The target is the C2 domain of human Synaptotagmin-2.

Target sequence: KLGDICTSLRYVPTAGKLTVCILEAKNLKKMDVGGLSDPYVKIHLMQNGKRLKKKKTTVKKKTLNPYFNESFSFEIPFEQIQKVQVVVTVLDYDKLGKNEAIGKIFVGSNATGTELRHWSDMLANPRRPIAQWH

Starting antibody Fv, numbered sequentially along each chain: VH: QVQLVQSGAEVKKPGASVKVSCKAFGYTFTKYFIHWVRQAPGQGLEWVGWINPNNGNTNYAQKFQGRVTMTRDTSISTAYMELSRLRSDDTAVYYCARHSLGLLAFDIWGQGTMVTVSS VL: DIQMTQSPSSVSASVGDRVTIACRASESTDMPVNWYQQRPGKAPQLLIYADDVLQSGVPSRFSGSGSGTDFTLTINSLQPEDFATYYCQQSYGGSTTFGGGTKLEIK

Folding the sequences together gives this model.
Amino acid sequence: KLGDICTSLRYVPTAGKLTVCILEAKNLKKMDVGGLSDPYVKIHLMQNGKRLKKKKTTVKKKTLNPYFNESFSFEIPFEQIQKVQVVVTVLDYDKLGKNEAIGKIFVGSNATGTELRHWSDMLANPRRPIAQWH
Amino acid sequence: QVQLVQSGAEVKKPGASVKVSCKAFGYTFTKYFIHWVRQAPGQGLEWVGWINPNNGNTNYAQKFQGRVTMTRDTSISTAYMELSRLRSDDTAVYYCARHSLGLLAFDIWGQGTMVTVSS
Amino acid sequence: DIQMTQSPSSVSASVGDRVTIACRASESTDMPVNWYQQRPGKAPQLLIYADDVLQSGVPSRFSGSGSGTDFTLTINSLQPEDFATYYCQQSYGGSTTFGGGTKLEIK
Repeated sequence: KLGDICTSLRYVPTAGKLTVCILEAKNLKKMDVGGLSDPYVKIHLMQNGKRLKKKKTTVKKKTLNPYFNESFSFEIPFEQIQKVQVVVTVLDYDKLGKNEAIGKIFVGSNATGTELRHWSDMLANPRRPIAQWH
Repeated sequence: QVQLVQSGAEVKKPGASVKVSCKAFGYTFTKYFIHWVRQAPGQGLEWVGWINPNNGNTNYAQKFQGRVTMTRDTSISTAYMELSRLRSDDTAVYYCARHSLGLLAFDIWGQGTMVTVSS
Repeated sequence: DIQMTQSPSSVSASVGDRVTIACRASESTDMPVNWYQQRPGKAPQLLIYADDVLQSGVPSRFSGSGSGTDFTLTINSLQPEDFATYYCQQSYGGSTTFGGGTKLEIK
């Protein structure tokens, strides 16, 4: 684990709308070659091993404790919600084109531990944003 | 009981500075951001900025950048907002408010501090 | 910055009336819209969060709705204690924006 990230999940079953909010991260690992990172976050919606959608946050400059507060919505009908996974990847932006992953979390019905609890809490509390540190 | 209690009313002359305090009770101060919101007489709510009490990071509305400083003292669970180079249109009630990550909303507000700037 | 345009700026209504207040965001952010009630001389209080979820203790005559850029607050069967000013609010990125407010007055 290379730091912590706080995300919020909300699912509105009647609208088939999953919203992933990237709130903040803290204590991100310094990369071996440098001081502070330029973090951003990618969000991938996955189904059956296929990447269906990709979204990303803005880049936050020179911080190991970025504040994002950016959200991303996906249209997922209720009958499909248990078949998708959301992969949240924190990356360090390198303007020379080699962005390095700092860490990942995986949420969905096939997750474990805190990630599974987060997904389950989201589903048990429709229409409410559920925040969790990972 | 969860609450935010602010310092008392202030009367200042143009060009002076004012520092308003906001003391938190009944919850873990460092777990929630504190926002400052002001309201001029007869006007709406205007966001000033926020502070993360855990690490001291701040973000200010562009209008106040360069004139506002937000700080905190975690040992007494208190946030501060200092506004410098005051002018008459800074006359307002200044509120602190707690931001809940669980609600993504301001769930607790202080009672407000009237700051009057007059010559 | 996201701008929140609130309408009407004021409304005069009678006890028992249905009142609808609109809030329009300058662009869609997928962030929730919240509503606050401010009684004269008092601090604002959270009324509705996450577009349409009532805060604890808020009567069921209040409801929120909307998505994208268009959001509404509805008060059914207006009561005397509902005469106040109402604000919508959204936060995105590092910034927070309030609507201009809607003053609800007794007719």

The structures and binding effects described here are computed predictions, not experimental observations.

## Variant 1

What happens with heavy-chain F33S, W50Y and L101G together?

Predicted binding is far weaker, and the starting design remains the current lead. Originally, heavy-chain F33 rests against target E24 and Y67, W50 against target Y67, and L101 against target L23. The variant cannot be placed reliably on the target. Every replacement shrinks a side chain, so lost nonpolar packing is a plausible cause.

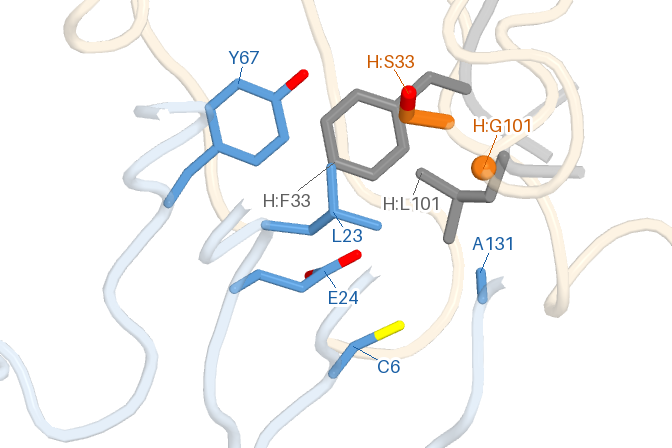
Heavy-chain L101G and F33S, with old side chains in gray, new ones in orange, and target C6, L23, E24, Y67 and A131 in blue. These views use one predicted model apiece and draw its polar contacts as dashes; the discussion ignores those that don't recur across predictions.

## Variant 2

How do heavy-chain F33L and H99R fare with light-chain D52E?

The calculation favors them, and this variant becomes the current lead. Heavy-chain H99 has no steady partner, whereas the longer arginine hydrogen-bonds to target Y67 and N69. Light-chain E52 keeps the aspartate's salt bridge to target R127, packs against that residue and also pairs with target R10. Heavy-chain L33 retains target Y67 but gives up E24, and light-chain T29 loses its backbone hydrogen bond to target S71. The added polar contacts may outweigh these losses, though no replacement is tested alone.

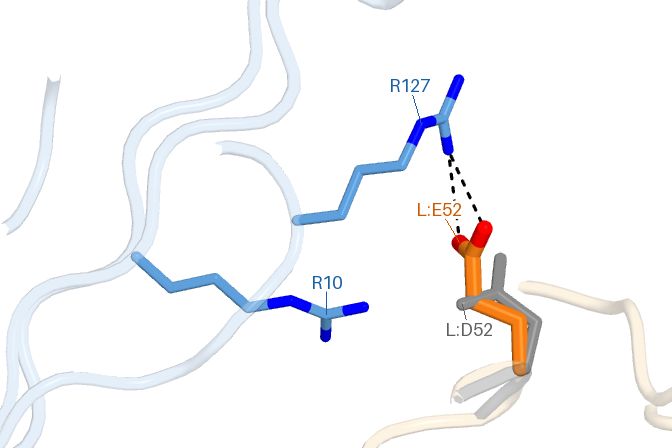
Light-chain D52E with target R10 and R127.

## Variant 3

What is the effect of heavy-chain L104S with light-chain T29S and S91G?

The set is predicted to be severely damaging. Heavy-chain S104 trades the leucine's packing against target L23 for a hydrogen bond to target N69. Light-chain G91 loses the serine's backbone hydrogen bond to that same N69, while light-chain position 29 only grazes target S71 either way. The new bond apparently cannot repay the losses.

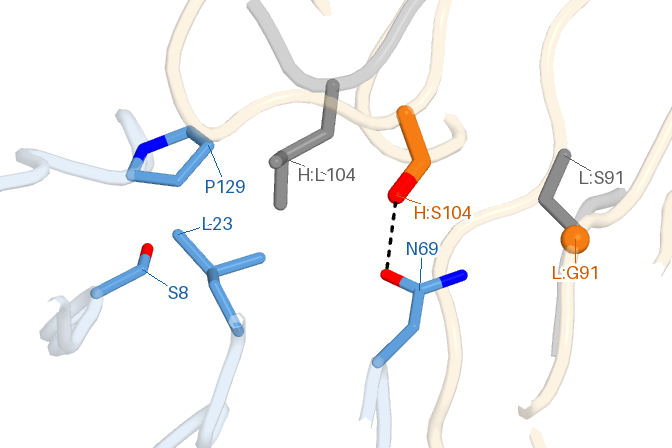
Heavy-chain L104S and light-chain S91G with target S8, L23, N69 and P129.

## Variant 4

What about light-chain T29H, D30W and M31Q?

They are predicted to destabilize the complex greatly. In the current lead, light-chain T29 makes little contact, but D30 forms a salt bridge with target K17 and a hydrogen bond with target S73, and M31 lies against target C21, N69, E70 and S71. The variant has no dependable bound structure. Losing the acid, adding bulk or making the methionine site polar could each contribute.

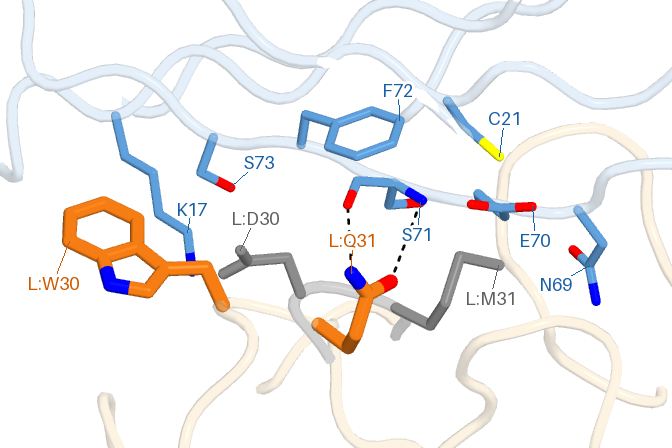
Light-chain D30W and M31Q with target K17, C21 and N69 through S73.

## Variant 5

How does heavy-chain L101I combine with light-chain A50G and G94M?

Predicted binding is essentially unchanged, and the current lead stays. Heavy-chain I101, like the leucine, only brushes the patch around target L23. Light-chain G50 keeps the backbone hydrogen bond to target R10 but loses packing against target P129, and light-chain E52 loses its bridge to R10. Light-chain M94 packs against target Y67, which glycine hardly reaches, perhaps compensating.

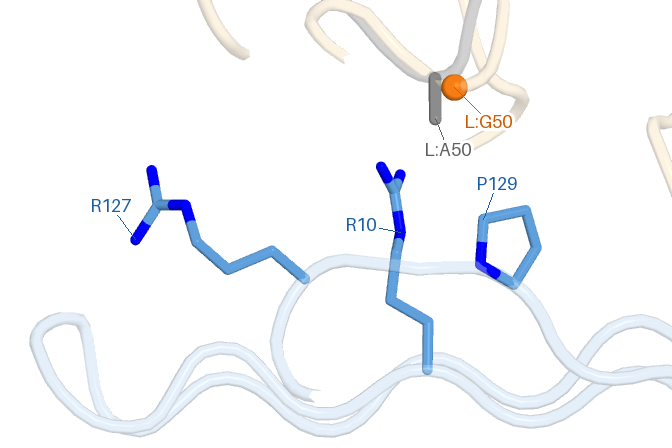
Light-chain A50G with target R10, R127 and P129.

## Variant 6

What does heavy-chain L101I do alone?

It is disfavored by the calculation. The leucine lightly touches target L23, A131 and W133, whereas isoleucine skims target C6 and A131. Light-chain T29 regains its bond to target S71, but light-chain D30 stops packing there and E52 loses its bridge to target R10. Branching nearer the backbone may fit less well, a cost that the accompanying replacements in variant 5 seem to offset.

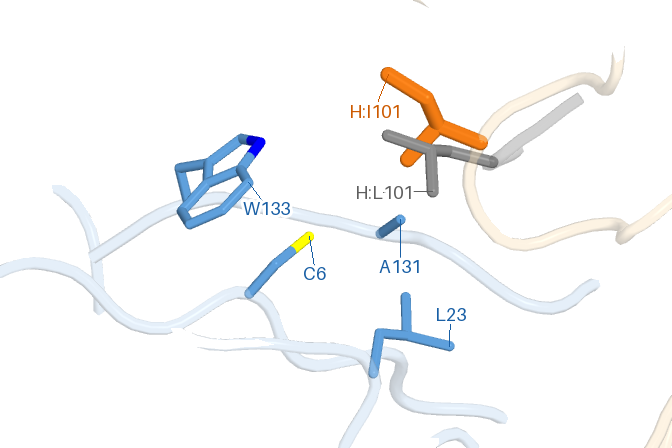
Heavy-chain L101I with target C6, L23, A131 and W133.

## Variant 7

How does the complex respond to light-chain Y92L?

Predicted binding becomes much weaker. The tyrosine lies against target E70, and with leucine the binding arrangement is uncertain. A broad aromatic ring may supply packing or loop support that leucine cannot.

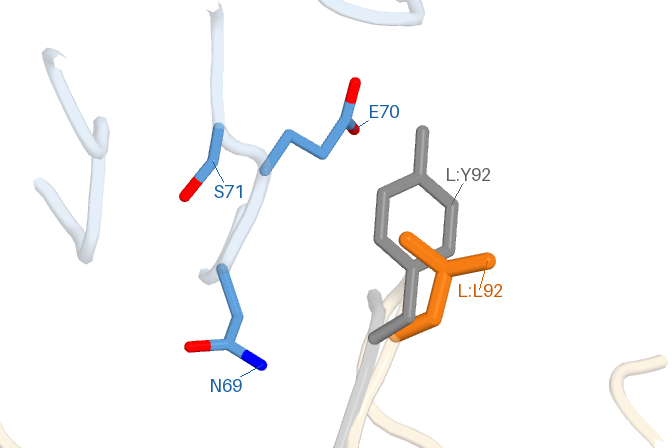
Light-chain Y92L, laid onto the current lead's pose, with target N69, E70 and S71.

## Variant 8

What follows from heavy-chain G102L?

This replacement is predicted to destabilize the complex. The glycine just reaches target P129, and the leucine makes only glancing contact with target A131. Heavy-chain L101 gains packing against target C6, L23 and W133, but light-chain D30, M31 and E52 lose interactions with target S71, N69 and R10, respectively. The added bulk may shift the fit at the light chain's expense.

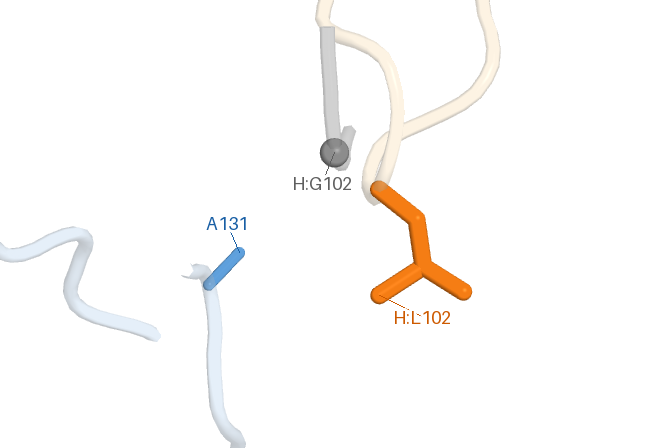
Heavy-chain G102L with target A131.

## Variant 9

How does light-chain G93K fare?

The calculation strongly disfavors it. The glycine hydrogen-bonds backbone to backbone with target N69, and no reliable complex emerges with lysine. Its length or positive charge may disturb this close approach.

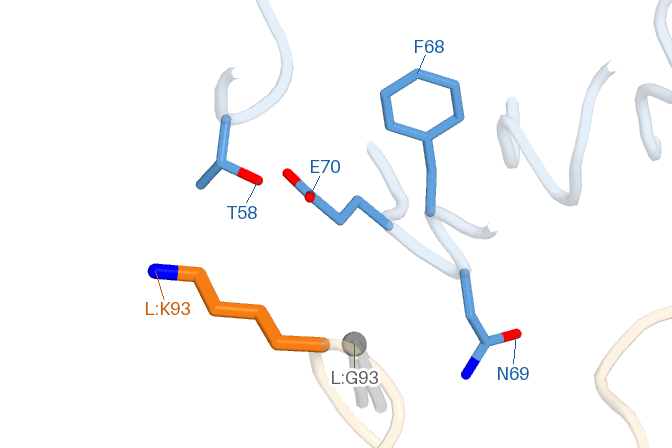
Light-chain G93K, laid onto the current lead's pose, with target T58, F68, N69 and E70.

## Variant 10

What comes of heavy-chain W50M, R99L and L104M?

Together they are predicted to be damaging. Heavy-chain M50 still packs against target Y67, but L99 cannot make the arginine's hydrogen bonds to target Y67 and N69, and M104 contacts target P129 instead of L23. The light chain rearranges around target K17 and S71, and its A50 and E52 let go of target R10. The lost polar bonds may matter, but the individual effects cannot be separated.

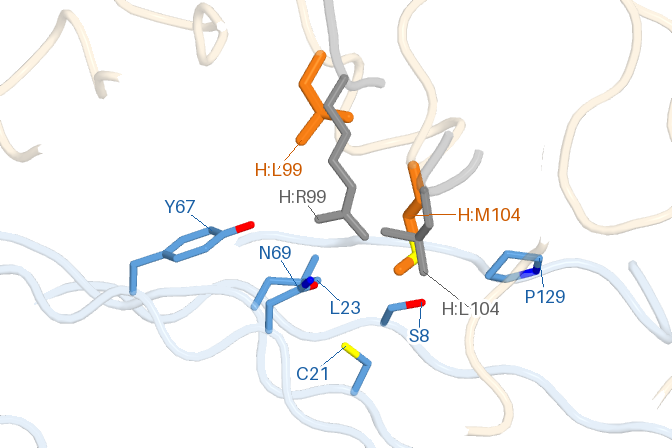
Heavy-chain L104M and R99L with target S8, C21, L23, Y67, N69 and P129.

## Variant 11

What if heavy-chain I34M joins light-chain E52D and G94T?

Predicted binding is weaker. Heavy-chain position 34 has no steady target contact before or after, and light-chain position 94 still only grazes target Y67. The shorter light-chain D52 keeps the salt bridge to target R127 but loses the packing there and the bridge to target R10. Reduced reach is a reasonable, though unisolated, explanation.

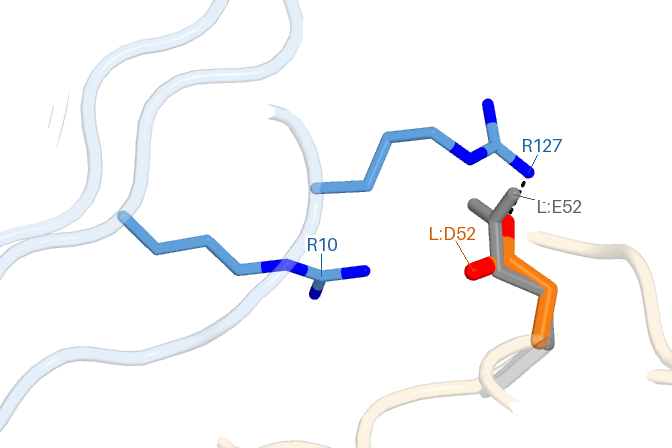
Light-chain E52D with target R10 and R127.

## Variant 12

What is the effect of heavy-chain Y32D?

It is predicted to be advantageous and is carried into the current lead. Neither tyrosine nor aspartate contacts the target steadily, although light-chain V53 gains packing against target R127. Direct contacts do not explain the result; altered loop shape or longer-range electrostatics might.

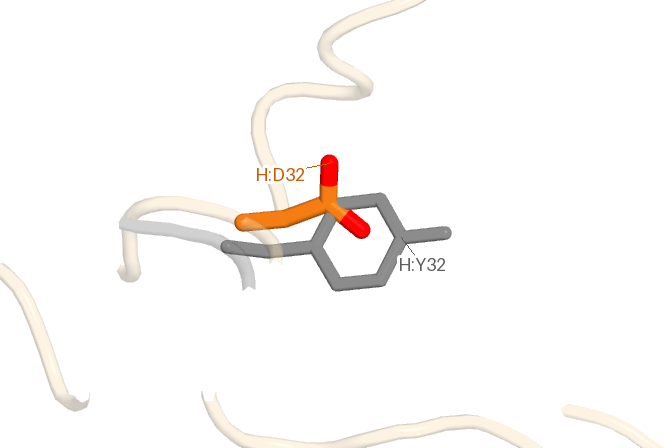
Heavy-chain Y32D, with no target residue close enough to be drawn.

## Variant 13

How does light-chain G93E fare?

It is predicted to be tolerated, with no clear gain, so the current lead keeps glycine. The glutamate preserves the backbone pairing with target N69 and adds a salt bridge to target K60, but also packs against the like-charged target E70. Attraction and repulsion may cancel. A side chain evidently fits here, suggesting that lysine's difficulty involves charge more than size.

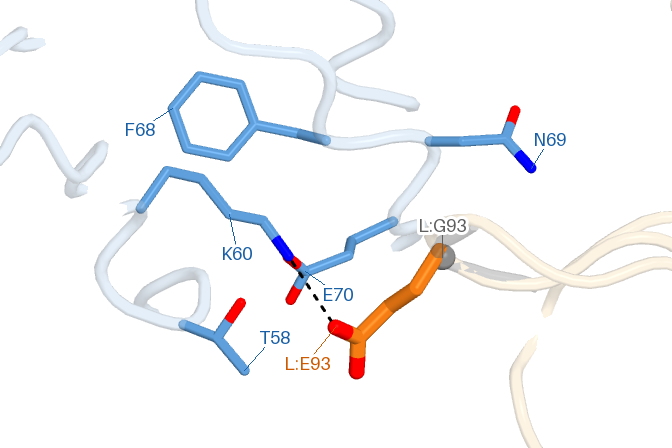
Light-chain G93E with target T58, K60, F68, N69 and E70.

## Variant 14

What happens with heavy-chain L33I plus light-chain T29H and A50E?

This combination is heavily disfavored by the calculation. In the current lead, heavy-chain L33 rests against target Y67, light-chain T29 skims target S71, and light-chain A50 sits against target P129 with a backbone hydrogen bond to target R10. The variant's placement is too uncertain to reveal a cause. Glutamate may crowd the alanine's site, although T29H also appears in the strongly disfavored variant 4.

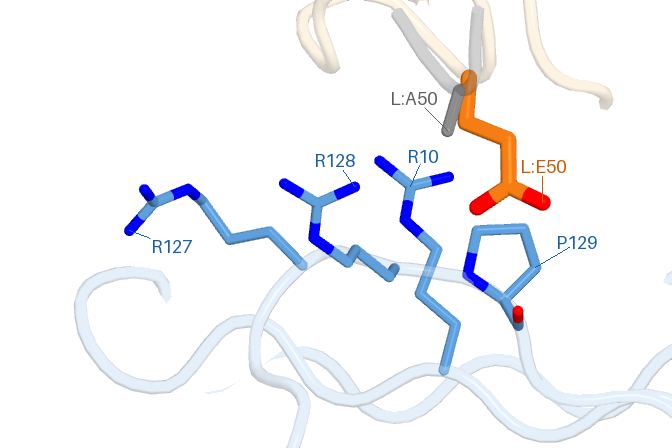
Light-chain A50E, laid onto the current lead's pose, with target R10, R127, R128 and P129.

## The overall best

Variant 12 ranks highest, with predicted binding far stronger than the starting design's. It carries heavy-chain Y32D, F33L and H99R, and light-chain D52E.

Its sequence: VH: QVQLVQSGAEVKKPGASVKVSCKAFGYTFTKDLIHWVRQAPGQGLEWVGWINPNNGNTNYAQKFQGRVTMTRDTSISTAYMELSRLRSDDTAVYYCARRSLGLLAFDIWGQGTMVTVSS VL: DIQMTQSPSSVSASVGDRVTIACRASESTDMPVNWYQQRPGKAPQLLIYADEVLQSGVPSRFSGSGSGTDFTLTINSLQPEDFATYYCQQSYGGSTTFGGGTKLEIK

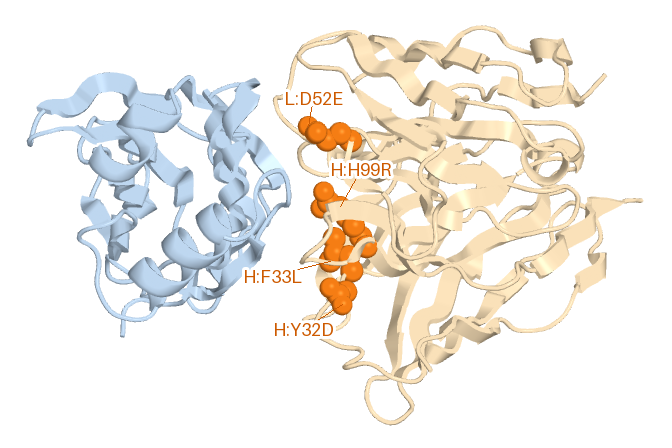
The whole final complex, with the target pale blue, the binder pale orange and side chains that differ from the start as orange spheres.

## What does this target want from a binder?

On the heavy chain, the predictions favor nonpolar L33 and W50 against target Y67, leucines at 101 and 104 against target L23, and a long hydrogen-bond donor, R99, reaching target Y67 and N69. They also prefer aspartate to tyrosine at heavy-chain 32, despite its lack of a steady contact.

On the light chain, they favor acidic D51 and E52 facing target R10 and R127, with a small residue at 50 beside target P129. Light-chain D30 and M31 cover the target strand around S71, aromatic Y92 meets target E70, and positions 91 and 93 make backbone hydrogen bonds with target N69.

The predictions argue against lysine at light-chain 93, leucine at light-chain 92 or heavy-chain 102, and heavy-chain L101I on its own. They also disfavor combinations that trade the nonpolar packing residues for small or polar ones.